# Designing an antibody against a VapC family toxin

The target is a VapC family toxin from a type II toxin-antitoxin system of Halobacteria, and the sequence shown may be one domain of it. The site is largely helical, with adjoining loops and short stretches of strand.

Target sequence: MRAALLDSNVIIYARNSDSGERHERSLEIVKGIDRGELPTAHVTDYVVAETLNLMHSRDAHRLGEETYDLLYDSAGFEIRHTAKNDFTEGVRLYRRHEKLSFVDCILAAYMDRVGLEYIYTLDGEFDRLDWVTRLSTADNPFS

The starting binder is an antibody Fv: VH: QVQLQQPGSELVRPGASVKLSCKASGYGSSLTNLHWVKQRPGQGLEWIGNINSLFDTTNYNEKFKRKATLTVDTSSNTAYMELSSLTSEDSAVYFCTVPRRNYWGQGTSVTVSS VL: DVVMTQTPLSLPVSLGDQASISCRSSQSLDDEDGKENLHWYLQKPGQSPKLLIYKISKRASGVPDRFSGSGSGTDFTLKISRVEAEDLGVYFCSQQLRNLVTFGGGTKLEIK

Predicted starting complex, target first:
């Protein structure tokens, strides 16, 4: 499958022009996905929830609406729902990996089940997982 | 309910340019991924390109890369397509659309006439 | 570069008939999440196209359940179980792979 997972921090930094180099890297990733230069990006329901809730908590509710519209309308992004087994496996990973957040564990379980190798994220904690390859720049791993 | 408003017709001369507008209005209207489609009389649909108003990114059908220029004015929630170096082959109806939401303008009929 | 081929070009029917329209892609859509990439539109005379079916089989809002879509790989089908007069017009399939959109050539559904 020529696809990758997209983590919430890339979306959040792409929408935050004040975050310097993280913004610039994240924006290039999101633009590359939207342009079809990078693989189709899966965005799970957990990532949508995390992204929109953070924007809401920062008094940026309308930015959340616009971000959702991008993810829904662009063919570069695919909103996907996690399965019950992703939750169960996520709990198992969470118990074994003190450094991973619960959402990160769910994402890793989703990737394993669906057969995704790559995740666009600025979070280095995914480097701890053997089946996950982190992409922190706008590189196409299939080119 | 979202409406995409396009002018009904444009009459232009060969070699000139025309700038077609597509204004979004209505409940919650935010155009993040607007597409443009060409339809010549009695013929099928031909995709021109799309523009993402959040990041000002565009994708073009290669056939139209040197013909069409897509822009968005976010302050007026209006998208534009400029068609350049017009010929009779550009005489068509041009639709703006957000296909996944089933929002379609009524189309602008462009007639290139000498 | 994905070419969409529709058949038939014209489909004459009597009202109440079942109608079936085929769309074939030049490459498999399964490799790129095919169900996200294939849609069906109806354009009635003098009107804008309207989305009927998206993601292969999902009916758009307000579309009657007599319309159904199916398919995978390179072969996709739109079916109308009982054609009504309001169903007449030109049907188009489309794909959107890597943000490049192509349409099929269209199928005119018309009265015999």
């Amino acid at each position: 499958m020529r696809a990758a997972l997209l983590d919430s921090n890339v979306i959040i930094y792409a929408r935050n022009s004040d975050s310097g180099e993280r913004h610039e890297r994240s924006l290039e990733i999101v633009k590359g996905i939207d342009r079809g230069e990078l693989p189709t990006a899966h965005v799970t329901d957990y990532v949508v929830a995390e992204t929109l809730n953070l924007m809401h908590s920062r008094d940026a509710h309308r930015l959340g609406e616009e971000t959702y519209d991008l993810l829904y309308d662009s063919a570069g992004f695919e909103i996907r729902h996690t399965a019950k087994n992703d939750f169960t496996e996520g709990v198992r990973l969470y118990r074994r990996h003190e450094k991973l957040s619960f959402v990160d564990c769910i994402l890793a379980a989703y990737m394993d089940r669906v057969g995704l190798e790559y995740i666009y994220t600025l979070d280095g904690e995914f480097d701890r997982l053997d089946w996950v390859t982190r992409l922190s720049t706008a590189d196409n791993p299939f080119s | 309910q979202v409406q995409l408003q396009q002018p009904g017709s444009e009459l232009v001369r060969p070699g000139a340019s025309v700038k077609l507008s597509c204004k979004a209005s209505g409940y919650g209207s935010s155009l993040t991924n607007l597409h443009w489609v060409k339809q010549r009389p009695g013929q099928g649909l031909e995709w021109i390109g799309n523009i993402n108003s959040l990041f000002d990114t565009t994708n073009y059908n290669e056939k139209f890369k040197r013909k069409a220029t897509l822009t968005v004015d976010t302050s007026s929630n209006t998208a534009y397509m400029e068609l350049s170096s017009l010929t009779s082959e550009d005489s068509a109806v041009y639709f703006c659309t957000v296909p996944r939401r089933n929002y379609w303008g009524q189309g602008t009929s462009v007639t290139v006439s000498s | 570069d994905v070419v969409m081929t529709q058949t038939p070009l014209s489909l004459p029917v009597s009202l109440g008939d079942q109608a079936s329209i085929s769309c074939r892609s030049s490459q498999s859509l399964d490799d790129e999440d095919g169900k996200e990439n294939l849609h069906w539109y109806l354009q009635k005379p003098g009107q804008s196209p309207k989305l009927l079916i998206y993601k292969i089989s999902k009916r758009a809002s307000g579309v009657p359940d007599r319309f159904s879509g199916s398919g995978s790989g390179t072969d996709f089908t739109l079916k109308i179980s009982r054609v009504e007069a309001e169903d007449l017009g030109v049907y188009f399939c489309s794909q959107q792979l890597r943000n490049l959109v192509t349409f099929g050539g269209g199928t005119k559904l018309e009265i015999k």

Every structure and every effect on binding described here is computed, not measured. Numbering runs sequentially along each chain rather than following an antibody scheme. Binder residues are marked heavy or light, and unmarked residues belong to the target.

At the start, CDR-H2 lies against the target around R15, D34 and L70, CDR-H3 meets D69, Y72 and D73, and the light chain reaches R2, G36 and A75. Each new design is made from, and compared with, the best so far, called the working design.

## Heavy N52Y + light N99G

Judge the heavy N52Y + light N99G variant: does predicted binding drop? Yes, it drops sharply.

Heavy N52 in CDR-H2 hydrogen-bonds to D34, and light N99 in CDR-L3 bonds to the backbone of D34 and A75. The variant cannot be placed reliably on the target, so its contacts are unknown. A bulky tyrosine and a missing side chain could each disturb the bonding around D34, but their effects cannot be separated. The starting design stays.

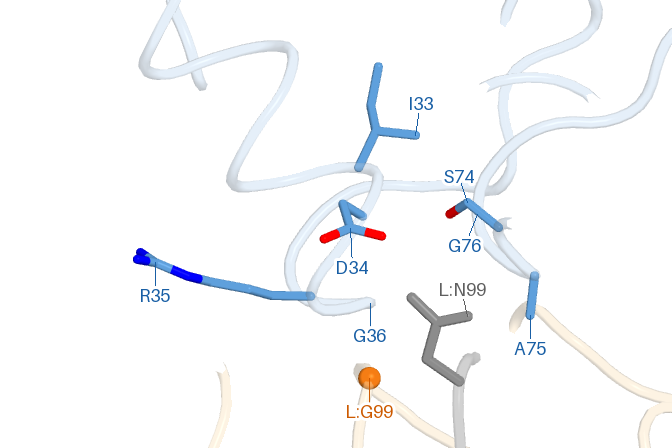
Light N99G near target D34, R35 and A75, with the old side chain in gray, the new in orange and target residues in blue. Only one of the repeated predictions is pictured each time, with dashes for its possible hydrogen bonds; the description keeps to bonds found in a majority of the models.

## Heavy L54N

If heavy L54N were adopted, would it be worth keeping? No, predicted binding declines with it.

This CDR-H2 leucine rests against R15, E66 and L70, while asparagine keeps only L70. Heavy F55 also loses R15, and light D33 loses its salt bridge to R80. Even charged residues have hydrocarbon stems, which probably suit leucine better than a polar amide.

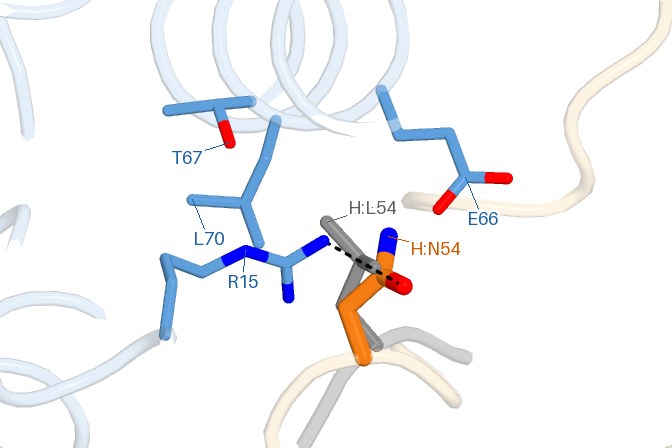
Heavy L54N among target R15, E66, T67 and L70.

## Light D31E

How does light D31E look for binding? Unremarkable, with predicted binding about the same.

The CDR-L1 aspartate only grazes R2, and glutamate finds no lasting partner. Keeping the charge at the rim of the interface apparently changes little, and the mutation is left behind.

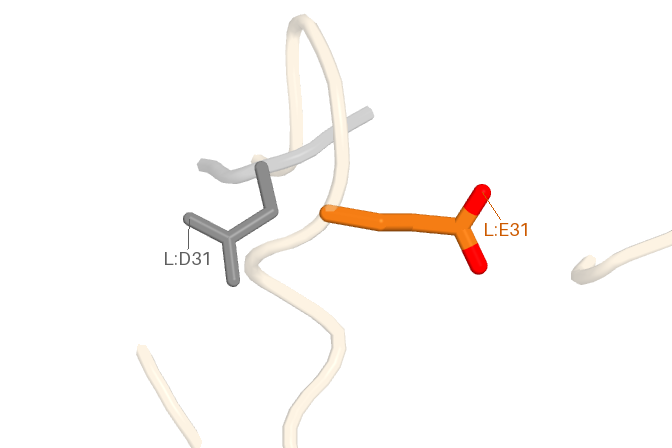
Light D31E, with no target residue near enough to be drawn.

## Light N99D

Judge the light N99D variant: does binding drop? Yes, it is predicted to fall.

The asparagine's hydrogen bonds to the D34 and A75 backbone give way to a faint touch on R35. Aspartate cannot donate to a backbone carbonyl and brings negative charge near D34, either of which may explain the decline. Elsewhere, light E32 gains a backbone bond with R2 and light K35 meets T40, while light D33 loses R80. The working design is unchanged.

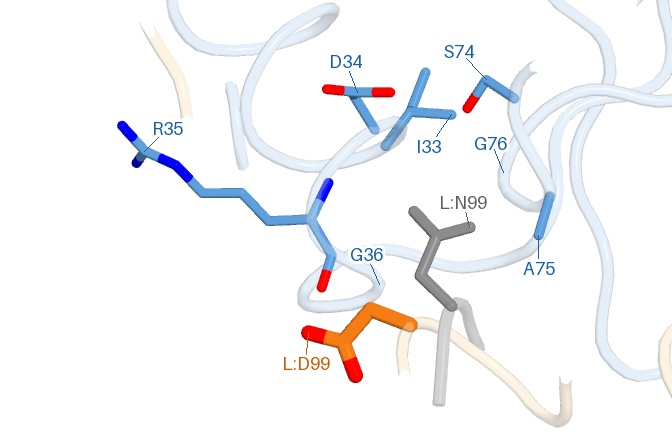
Light N99D beside target D34, R35 and A75.

## Light N37W

Would light N37W be worth keeping for binding purposes? Yes, predicted binding improves with it.

This CDR-L1 asparagine has no steady contact, whereas tryptophan reaches A75. The broad ring probably covers loop surface that the shorter side chain leaves open. In the other chain, heavy N52 gains contact with L70 and heavy F55 with A14. Light N37W enters the working design.

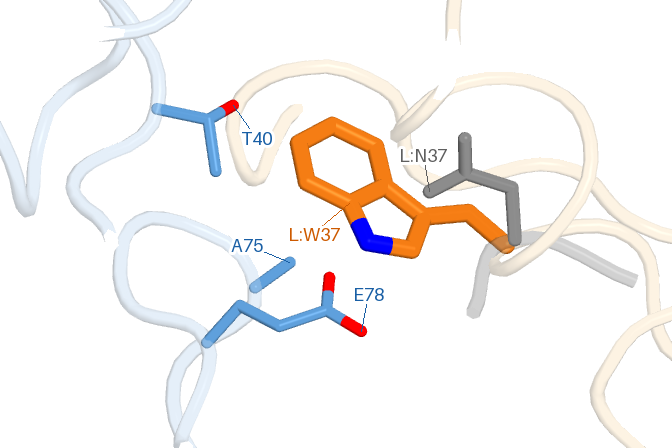
Light N37W with target T40, A75 and E78.

## Heavy N52R + F55D

How does heavy N52R + F55D look for binding? Very poor; modelled binding deteriorates greatly.

Heavy N52 bonds to D34 and touches L70, while heavy F55 sits in a largely nonpolar patch formed by A14, R15, L27, V30 and L70. No trustworthy arrangement emerges for the variant. Burying aspartate in that patch is likely costly, though the arginine may contribute too. Neither is kept.

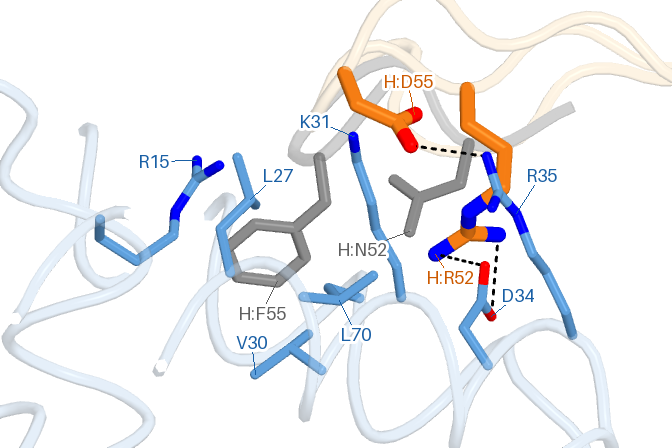
Heavy N52R + F55D near target L27, V30, D34 and L70.

## Heavy N52L + F55R

Judge the heavy N52L + F55R variant: does predicted binding drop? Yes, and steeply.

Again the complex is too uncertain for new contacts to be read. Leucine cannot reproduce the side-chain hydrogen bond to D34, and arginine puts a charge where phenylalanine meets L27, V30 and L70. Either could be responsible, and both original residues stay.

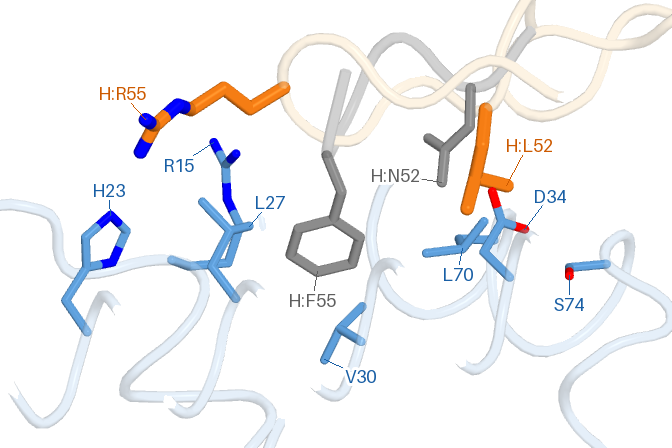
Heavy N52L + F55R laid onto the earlier design's pose, near target R15, L27, V30, D34 and L70.

## Heavy S30R

If heavy S30R were adopted, would it be worth keeping? Not especially; predicted binding barely changes.

This CDR-H1 serine touches E66 and hydrogen-bonds to D69. Arginine trades the D69 bond for a salt bridge and a backbone hydrogen bond with E66, and light W37 picks up S74. However, the arginine also lies near the positive R15, so gains and costs may cancel. Serine remains.

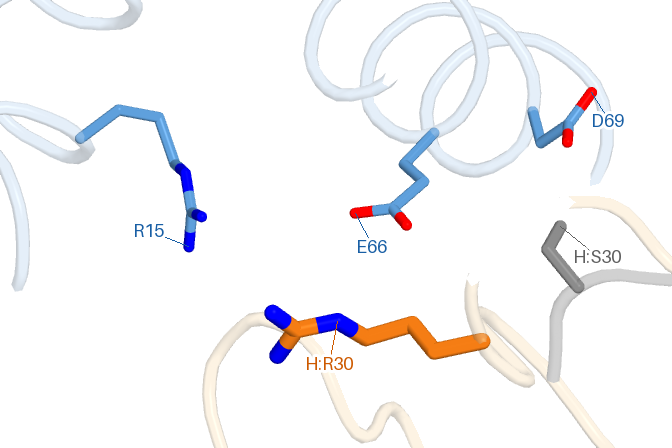
Heavy S30R with target R15, E66 and D69.

## Heavy T32V + light E32G

How does heavy T32V + light E32G look for binding? Promising: computed binding improves.

In CDR-H1, threonine touches E66, while the similarly shaped but nonpolar valine lies against E66, D69 and L70. In CDR-L1, the glutamate has no steady contact by this stage, and glycine forms a backbone-to-backbone hydrogen bond with R2. Heavy S29 also gains a backbone bond to R62. Closer packing, a more flexible loop or both may account for the gain. The pair is carried forward.

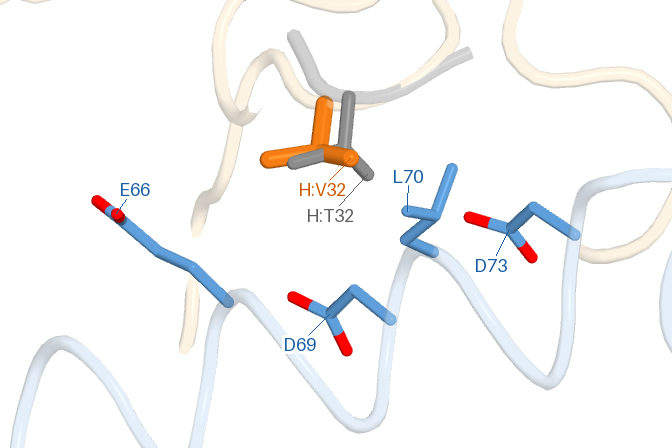
Heavy T32V against target E66, D69, L70 and D73.

## Heavy L54V

Judge the heavy L54V variant: does binding drop? Yes, the prediction is weaker.

Valine retains the backbone bond to R15 and the contacts with R15, E66 and L70, but loses T67. Heavy R100 gains a hydrogen bond to Y72 without rescuing the design. Being nonpolar seems insufficient here without leucine's reach, and leucine stays.

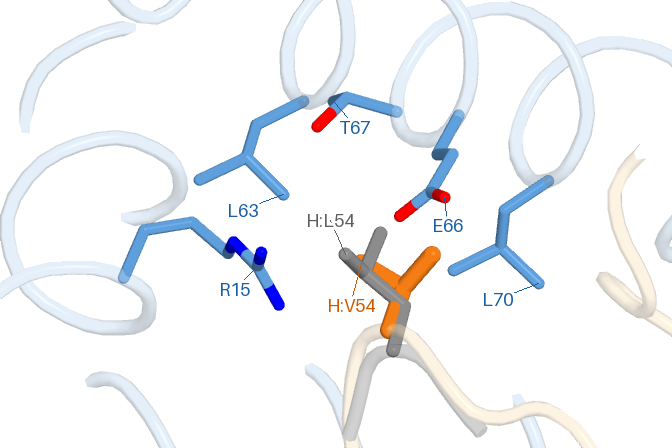
Heavy L54V among target R15, E66, T67 and L70.

## Light R98S

Would light R98S be worth keeping? No, modelled binding declines with it.

The CDR-L3 arginine lies against G36, while serine only brushes R35 and A75. Light D33 gains a hydrogen bond to H42, but light G32 loses its backbone bond with R2. The arginine, which is retained, may help seat the neighbouring light-chain loop.

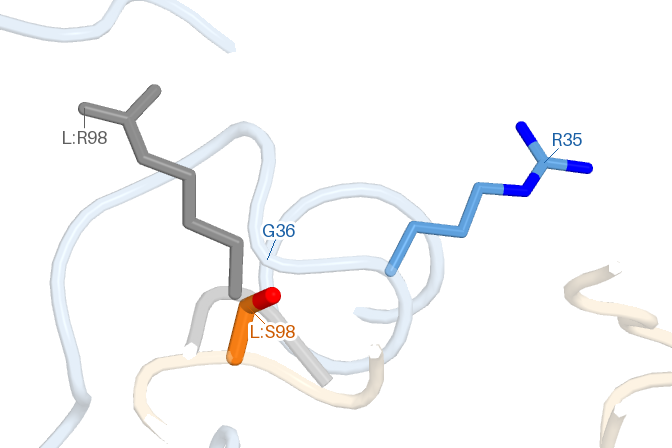
Light R98S beside target R35 and G36.

## Heavy L54V + light K35I

How does heavy L54V + light K35I look for binding? Poor; predicted binding deteriorates.

This time valine merely rests on R15, giving up the backbone bond along with E66, T67 and L70, and heavy N52 also loses L70. In CDR-L1, the lysine's contact with T40 is replaced by isoleucine's with E78. New contacts of heavy R100 with D73 and light D33 with T40 do not compensate. Valine is already unfavorable alone, so the isoleucine's part is unclear. Neither is adopted.

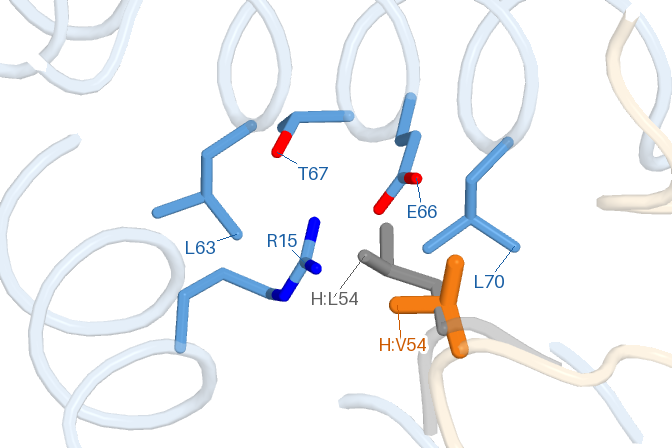
Heavy L54V with target R15, L63, E66, T67 and L70.

## Light W37Y

Judge the light W37Y variant: does predicted binding drop? No, it holds roughly steady.

Tryptophan covers S74 and A75, while tyrosine keeps A75 and hydrogen-bonds to E78. Light D33 gains T40 as heavy L54 loses T67. Either aromatic ring appears to serve, and the working design keeps tryptophan.

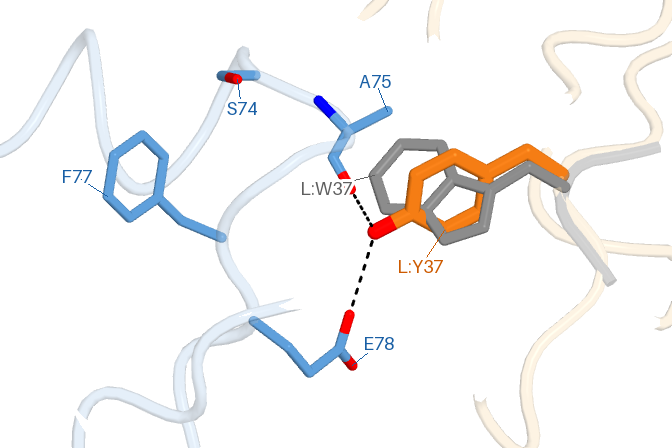
Light W37Y near target S74, A75, F77 and E78.

## Heavy S29N

If heavy S29N were adopted, would it be worth keeping? Not especially; computed binding hardly moves.

The backbone hydrogen bond between this CDR-H1 position and R62 fades to a glancing contact, while light D33 gains T40. That bond probably contributes little. Serine stays.

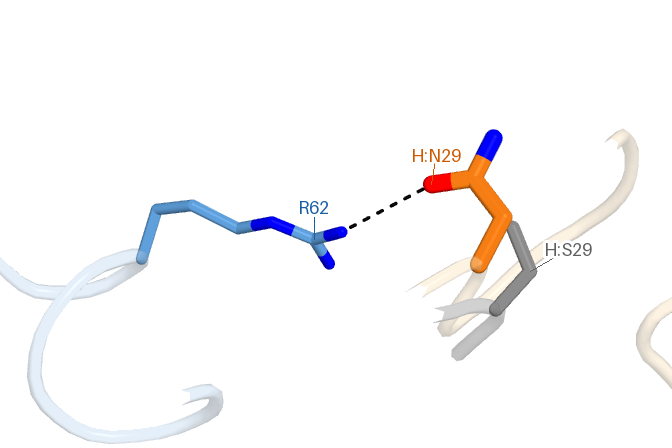
Heavy S29N beside target R62.

## Heavy R101H + light R98Y

How does heavy R101H + light R98Y look for binding? Poor; binding is expected to weaken.

Heavy R101 in CDR-H3 forms salt bridges with D69 and D73 and leans on Y72. Histidine, shorter and mostly neutral, scarcely reaches those aspartates. Light Y98 only skims R35 and G36, where arginine rests on G36.

Heavy R100 gains D73 and light D33 gains H42, but the hydrogen bonds from heavy R100 to the Y72 backbone and from light G32 to R2 disappear. The lost salt bridges are a plausible cause, although replacing light R98 with serine is also unfavorable. Both arginines remain.

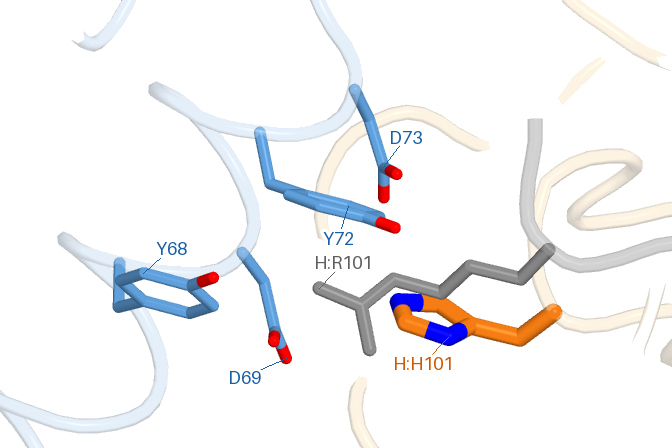
Heavy R101H facing target D69, Y72 and D73.

## Heavy N33L

Judge the heavy N33L variant: does predicted binding drop? No, it climbs.

This CDR-H1 asparagine touches D73 and hydrogen-bonds to its backbone. Leucine gives up the bond but fits against L70, D73 and S74. Broader nonpolar packing seems to outweigh it, perhaps because an amide must shed water to form a buried bond. Heavy N33L joins the working design.

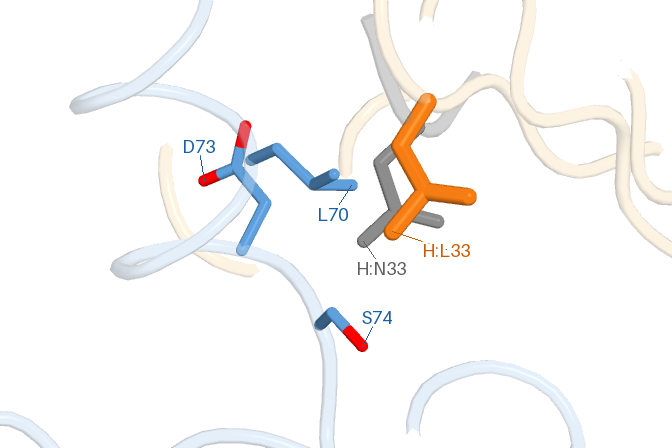
Heavy N33L against target L70, D73 and S74.

## Light N99I

Would light N99I be worth keeping for binding purposes? Not especially; the prediction is about the same.

In the current working design, light N99 only brushes R35 and G36. Isoleucine settles against R35, G36 and A75, and heavy N59 gains a bond to the D34 backbone, but heavy L33 loses L70. These shifts may offset each other, and asparagine stays.

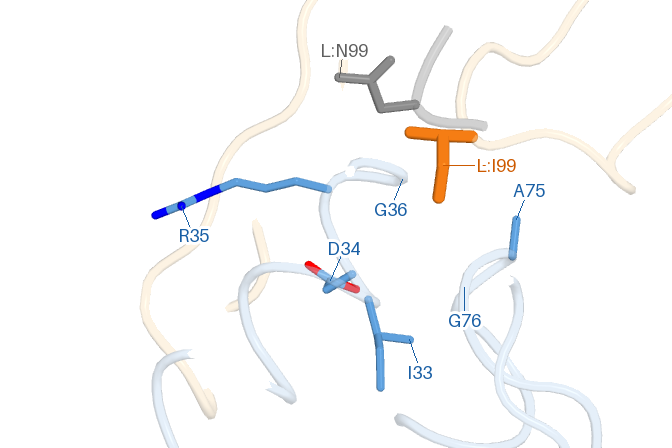
Light N99I near target D34, R35, G36 and A75.

## The final design

The best design carries heavy T32V + N33L and light E32G + N37W. It is predicted to bind far better than the start, with a confidently modelled interface.

Final sequence: VH: QVQLQQPGSELVRPGASVKLSCKASGYGSSLVLLHWVKQRPGQGLEWIGNINSLFDTTNYNEKFKRKATLTVDTSSNTAYMELSSLTSEDSAVYFCTVPRRNYWGQGTSVTVSS VL: DVVMTQTPLSLPVSLGDQASISCRSSQSLDDGDGKEWLHWYLQKPGQSPKLLIYKISKRASGVPDRFSGSGSGTDFTLKISRVEAEDLGVYFCSQQLRNLVTFGGGTKLEIK

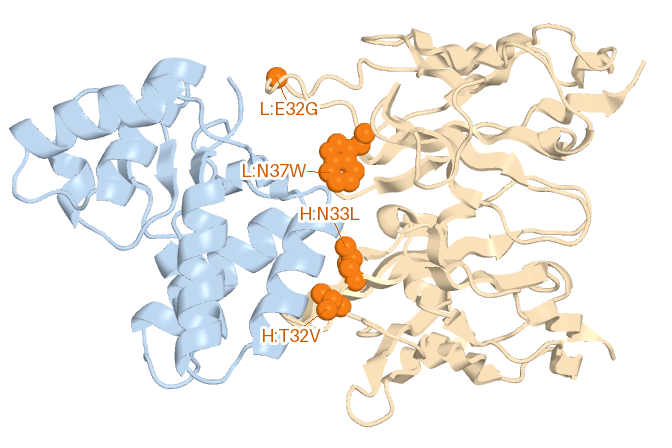
The whole final complex, with the target pale blue, the binder pale orange and side chains that differ from the start as orange spheres.

## What this target wants from a binder

The predictions favor nonpolar packing around L70. Heavy L54 does better than either valine or asparagine, heavy L33 does better than asparagine, and heavy F55 covers the patch at A14, L27 and V30. Heavy V32 fits this picture, though its gain comes together with light G32, whose backbone bonds to R2.

Around that core, the favored designs keep matched polar partners: the small amide of heavy N52 for D34, and the long, positive heavy R101 for D69 and D73. On the light chain, they favor tryptophan or tyrosine at position 37 against A75, and arginine at position 98, although its G36 contact is not a clear feature of the final complex. Heavy positions 29 and 30 and light position 31 tolerate the mutations tried without predicted benefit.

The predictions argue against shortening heavy L54 or making it polar, putting aspartate at light position 99, and shrinking light R98 to serine. The largest predicted losses come from replacing heavy N52 while also charging heavy position 55 or removing the light N99 side chain, so those combinations are the ones most worth avoiding.